The target was a MaoC-like domain-containing protein from Alphaproteobacteria.

Target sequence: MIHVERPELLVDHVNAVVTSPTQIIVDDAMIDAFTEISRDPQWIHSSAAKPRTVPGNLLIALVPRLLRECVVVDRYSRCLTVKYENIRFKKPVVSGDTLGLAATIVDVRTRFGATFVTVSINLINQANGDEVVQAVVTDCYEAEELGT

Starting minibinder sequence: MSGRAQQAMLAILRQTIAALAQGDVERGRTLLREIVRRFGESFGAADLRAVNASVREYAKDPDTVWALAQLIVEDPEADAAFDRAEEEERREQ

Predicted structure:
Amino acid sequence: MIHVERPELLVDHVNAVVTSPTQIIVDDAMIDAFTEISRDPQWIHSSAAKPRTVPGNLLIALVPRLLRECVVVDRYSRCLTVKYENIRFKKPVVSGDTLGLAATIVDVRTRFGATFVTVSINLINQANGDEVVQAVVTDCYEAEELGT
Amino acid sequence: MSGRAQQAMLAILRQTIAALAQGDVERGRTLLREIVRRFGESFGAADLRAVNASVREYAKDPDTVWALAQLIVEDPEADAAFDRAEEEERREQ
Repeated sequence: MIHVERPELLVDHVNAVVTSPTQIIVDDAMIDAFTEISRDPQWIHSSAAKPRTVPGNLLIALVPRLLRECVVVDRYSRCLTVKYENIRFKKPVVSGDTLGLAATIVDVRTRFGATFVTVSINLINQANGDEVVQAVVTDCYEAEELGT
Repeated sequence: MSGRAQQAMLAILRQTIAALAQGDVERGRTLLREIVRRFGESFGAADLRAVNASVREYAKDPDTVWALAQLIVEDPEADAAFDRAEEEERREQ
């Protein structure tokens, strides 16, 4: 875990590799909840499919929860995701699989109290060590205002 | 850079801020590139301080500040100019 008081201090952790302390089991209930929202009725995501394939967009939706465990910033006003780049769905994930995250900070830039943190991420299937999703995510942390 | 050149740069910066405040990102990008083209090589610590002061004065909301910061970070020449000016400022301190 990388833990800093203010977002600009993340510059000292560029190239650090961290792994999420917790993992997520992607089960039928989670796929059901996601497909209810997405309304994407592809048969491979249905409860009747064996194996039941996890939607790729569900895997991306899980990244922020795991990344928040890898990179912790104490003091900022807000954090907004700027972009995801180079998303690769490298291997299928099926219901019941357990996922962890490996994260590497690759770039940190601060302008006008806004800190842009670019992180290379891999979702890892814990059963076999397979890298199932790779992406680069950029988040922007805005500094707390002077005098607060 | 010279005081006259700095004032010209700051005038374009105010137009950049105004464009971004209206959500016109492409006009903002064009104006930032004009600043970099005309003033980037001469951009130093005093100019950095003037830009920071101008942003505090004219960028009224966080979204406008965010949009400007993002344009700078995504423009390699602008980003490099800020890095050089920040290094110069550290040496003066």

All structures here were computer models, and every effect on binding was predicted from those models rather than measured.

## Trial 1: V73I

V73, in the binder's fourth helix, rested against target F116 and was changed to isoleucine. Computed binding held steady. The larger side chain kept F116 and also reached target R109 and R111, but these added contacts brought no evident benefit. The starting design remained the current lead.

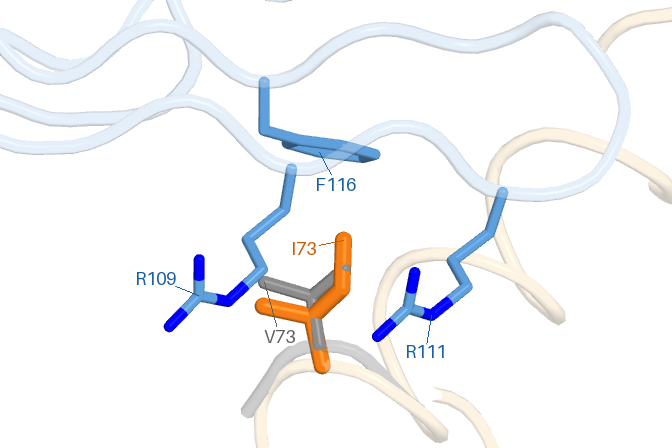
Binder mutation V73I beside target R109, R111 and F116, with the old side chain in gray, the new one in orange and target residues in blue. The close-ups each come from a single predicted structure, whose polar contacts are dashed; the text goes by what most predictions agree on, which may be fewer bonds.

## Trial 2: E74W

The neighboring E74, which had no consistent contact with the target, became tryptophan. There was no real change in computed binding, and the mutation was dropped. The indole lay against target V82, K83 and T138, while binder A69 lost touch with target R111. The gain and loss may have cancelled.

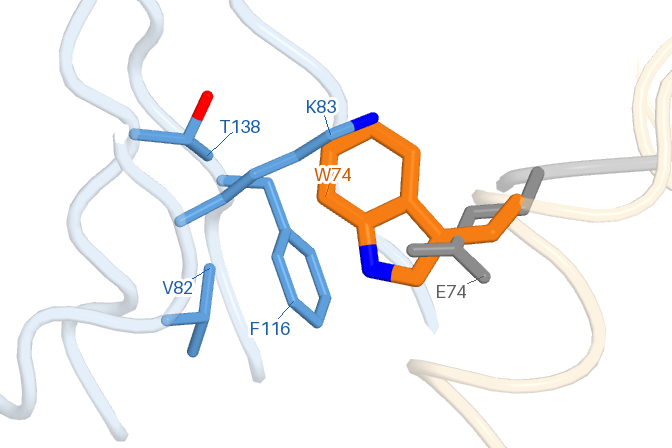
Binder mutation E74W with target V82, K83, F116 and T138.

## Trial 3: F82N

Binder F82, in helix 5, packed against target R111 and F112. Replacing it with asparagine sent computed binding sharply down. The complex could no longer be modelled with confidence, so no new contacts could be assigned. Probably a small polar amide could not replace a ring that covered both an aromatic neighbor and the flank of an arginine. The phenylalanine stayed.

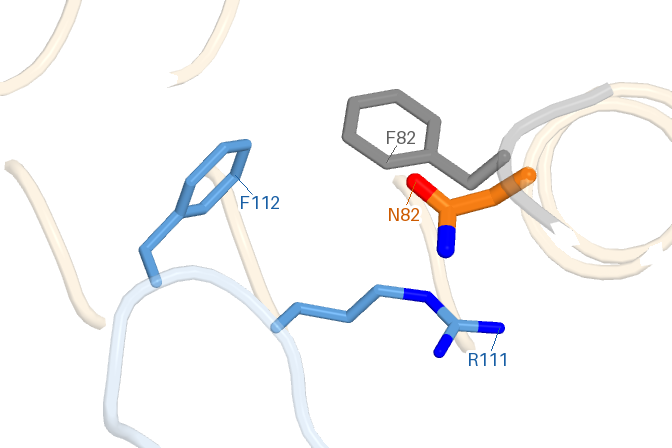
Binder mutation F82N with target R111 and F112.

## Trial 4: E77R

This mutation reversed the charge of E77, a helix 5 residue with no lasting hold on the target. Computed binding stayed level, and it was not kept. The arginine found no partner either, which likely explained why the charge mattered so little.

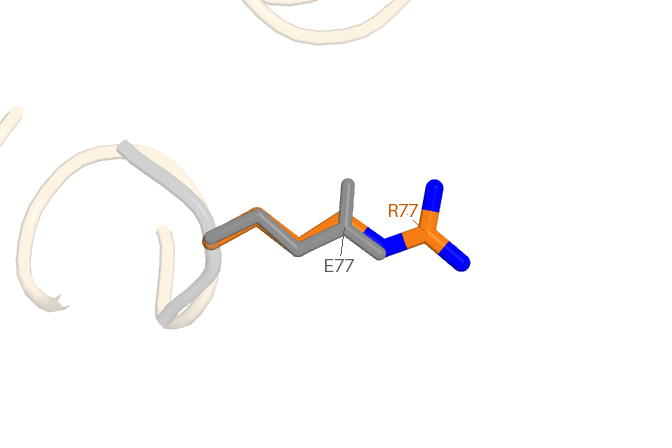
Binder mutation E77R, with no target residue near enough to draw.

## Trial 5: I72V

I72, in helix 4, sat against target R111 and F112 and was shortened to valine. Computed binding went up, and this design became the current lead. Valine touched the same residues, so the contacts alone did not explain the gain. One possibility was that losing a methyl group let the helix settle more comfortably against them.

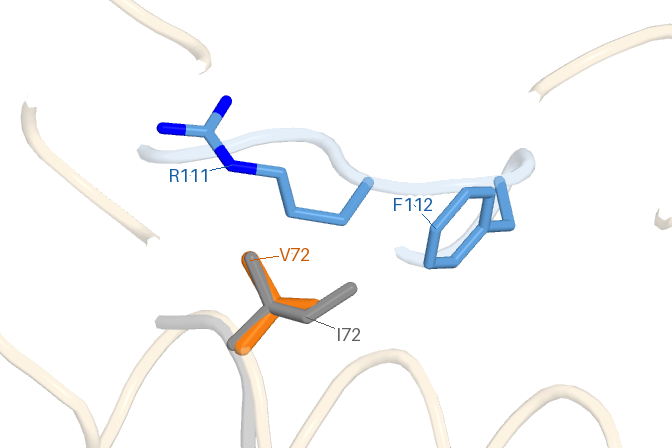
Binder mutation I72V with target R111 and F112.

## Trial 6: R33Q

In helix 2, R33 lay clear of the target and was swapped for glutamine. This left computed binding about where it had been, and the mutation was set aside. Glutamine also stayed out of the interface, so the lost charge presumably had little to act on.

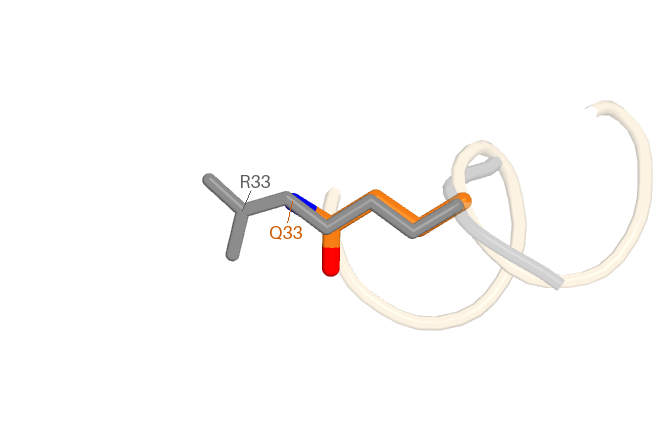
Binder mutation R33Q, with no target residue in drawing range.

## Trial 7: A46S

A46, in helix 3, made no regular contact with the target. With serine in its place, computed binding was essentially unchanged. The added hydroxyl engaged nothing on the target, and the current lead kept its alanine.

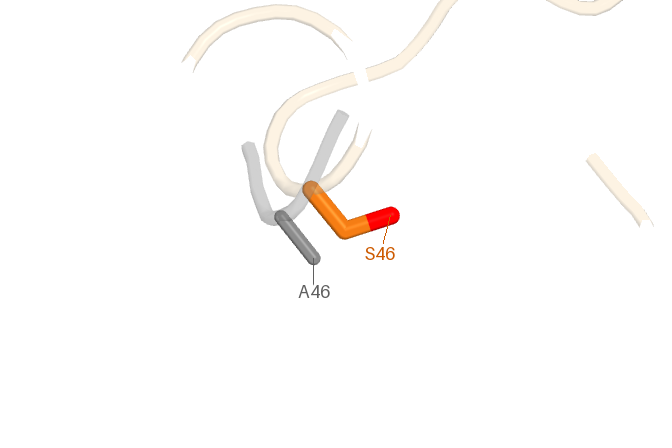
Binder mutation A46S, with no target residue close enough to show.

## Trial 8: N52W

N52, further along helix 3, only grazed target F112 and was replaced by tryptophan. Computed binding went down, so the mutation was discarded. The indole did pack against F112, as one might expect of two aromatic groups. But the binder already surrounded that residue, and another large ring may have disturbed the fit.

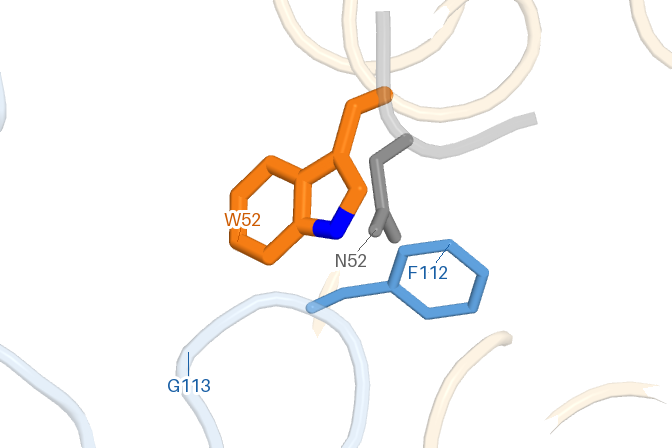
Binder mutation N52W with target F112 and G113.

## Trial 9: D79S

D79, in helix 5, formed salt bridges with target R109 and R111 and a backbone hydrogen bond with R111. It was mutated to serine. Computed binding hardly moved, although the serine merely brushed the arginines. Exposed salt bridges often contribute little because water competes for the charges, and binder D83 and E86 may have been enough to satisfy R111. The aspartate was retained.

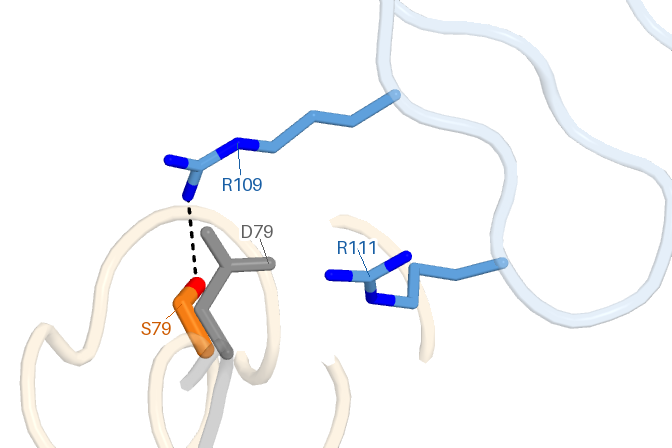
Binder mutation D79S with target R109 and R111.

## Trial 10: E34S

Serine next replaced E34, a helix 2 residue that did not engage the target. No appreciable shift in computed binding followed, and the current lead stood. The serine made no stable contact either, consistent with a position outside the binding face.

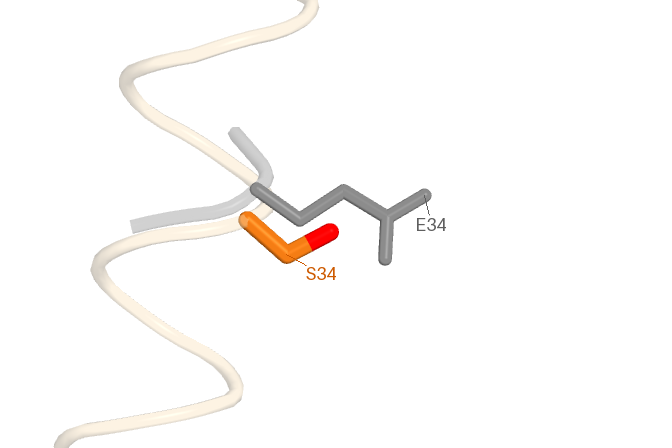
Binder mutation E34S, with no target residue nearby to draw.

## Trial 11: W66R

W66, in helix 4, leaned on target C140 and was changed to arginine. Computed binding rose steeply, making this the current lead, with I72V carried along. R66 packed against target L80, C140 and E142 and formed a salt bridge with E142. Arginine probably suited this patch of strands because its long stem could lie on nonpolar surface while its tip met the carboxylate.

There were apparent costs. R66 came near the positive target R78, binder D63 now sat near the negative E142, and binder D83 lost a salt bridge to target R109. Together these did not outweigh the gain.

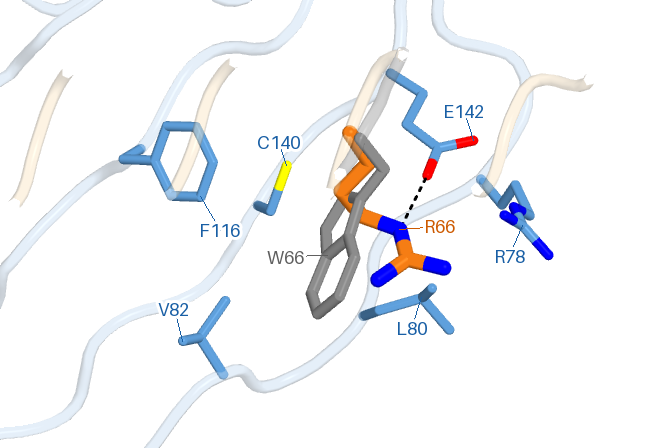
Binder mutation W66R with target R78, L80, V82, F116, C140 and E142.

## Trial 12: R66D

R66, with its salt bridge to target E142 and packing on L80 and C140, was then changed to aspartate. Computed binding fell a long way, and arginine was kept. D66 paired with target R78, but it pressed against the like-charged E142 and no longer reached L80 or C140. Binder V65 also lost contact with target L146, while D63 was no longer close to E142.

With opposite target charges flanking this position, just any salt bridge was evidently not enough. Tryptophan had offered packing without charge, and aspartate offered a short reach and the same charge as E142. Arginine's advantage seemed to lie in combining length with a complementary charge.

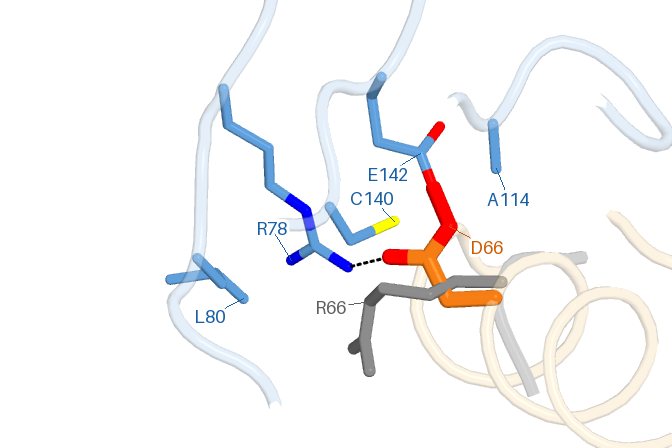
Binder mutation R66D with target R78, L80, A114, C140 and E142.

## Trial 13: R33Q

R33, still away from the target, was changed to glutamine again, now alongside R66. Computed binding was much the same as for the current lead. Glutamine remained without a target partner and was not adopted.

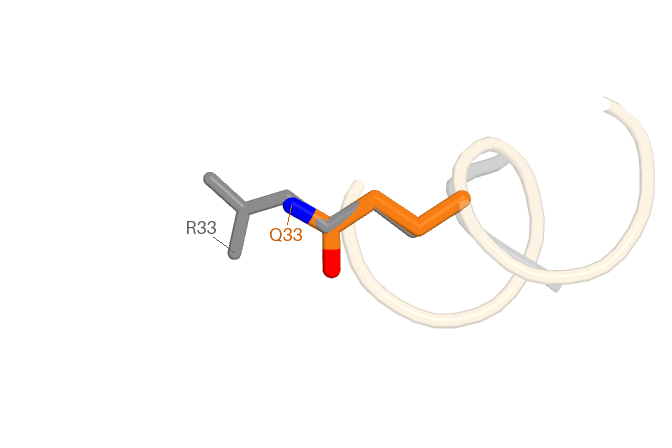
Binder mutation R33Q in the R66 background, with no target residue near enough to draw.

## Trial 14: A46S

A46 likewise still sat off the interface when serine was tried in this background. The mutation made no meaningful difference to computed binding. Serine formed no persistent target contact, and alanine stayed.

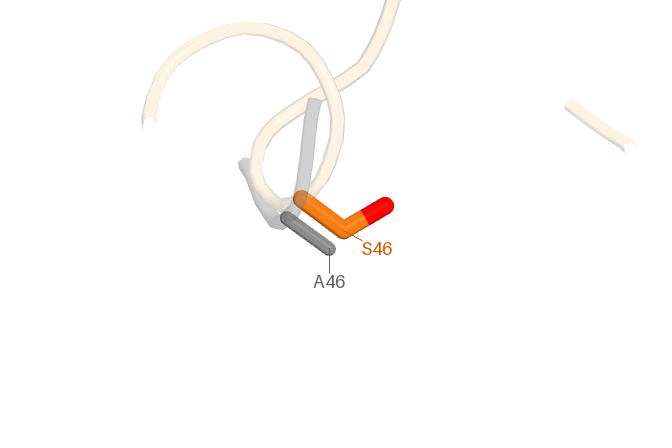
Binder mutation A46S in the R66 background, with no target residue close enough to show.

## Trial 15: V51W

V51, in helix 3, packed against target F112 and was enlarged to tryptophan. Computed binding dropped heavily, and the mutation was rejected. W51 still touched F112, but binder V55 lost that contact and binder A69 picked it up. This suggested that the bulky indole had pushed F112 out of its snug position between the helices.

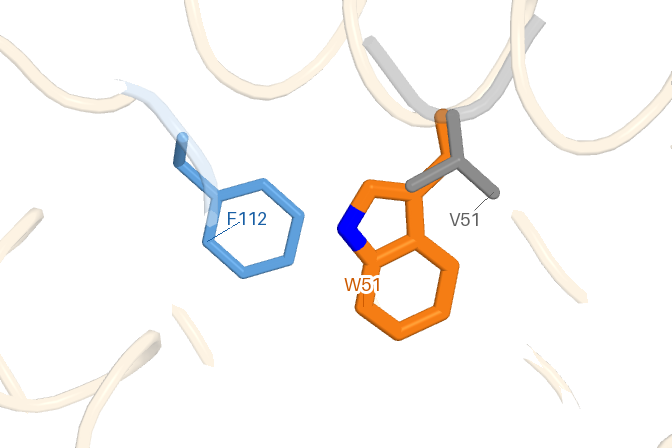
Binder mutation V51W with target F112.

## The final design and what the predictions favored

The best design carried I72V and W66R. Its interface was modelled with confidence, and its computed binding was far above that of the start.

Final sequence: MSGRAQQAMLAILRQTIAALAQGDVERGRTLLREIVRRFGESFGAADLRAVNASVREYAKDPDTVRALAQLVVEDPEADAAFDRAEEEERREQ

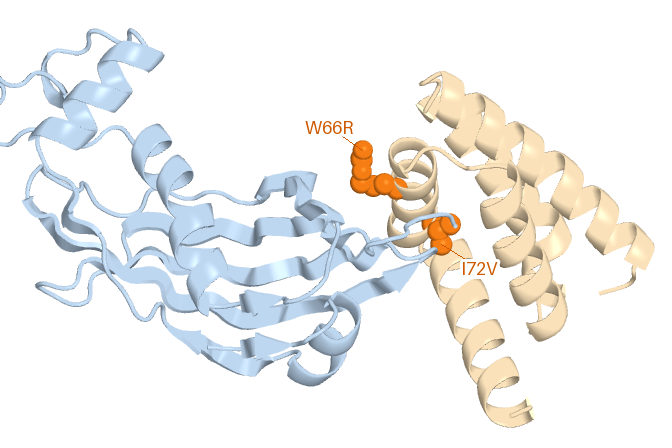
The whole final complex, with the target in pale blue, the binder in pale orange and the side chains that differed from the start as orange spheres.

The predictions favored a close-fitting hydrophobic pocket for the target's loop residue F112, built from binder V51, V55, V65, L68, V72 and F82. They preferred compact valines at 51 and 72, and phenylalanine over a small polar residue at 82. Beside this pocket, binder A69, Q70 and V73 covered target F116, and extra size at 73 added nothing.

On the target's strands, the models favored a long, positive side chain at binder position 66, able to lie across L80 and C140 and pair with E142. Binder D63 paired with target R78, and D79, D83 and E86 with target R111. Of these acids only D79 was tested, and it appeared dispensable. Changes at binder positions 33, 34, 46, 74 and 77 were neutral.

The changes to avoid, by these predictions, were tryptophan at 51 or 52 next to target F112, a small polar replacement for binder F82, and a short acid at 66 facing target E142.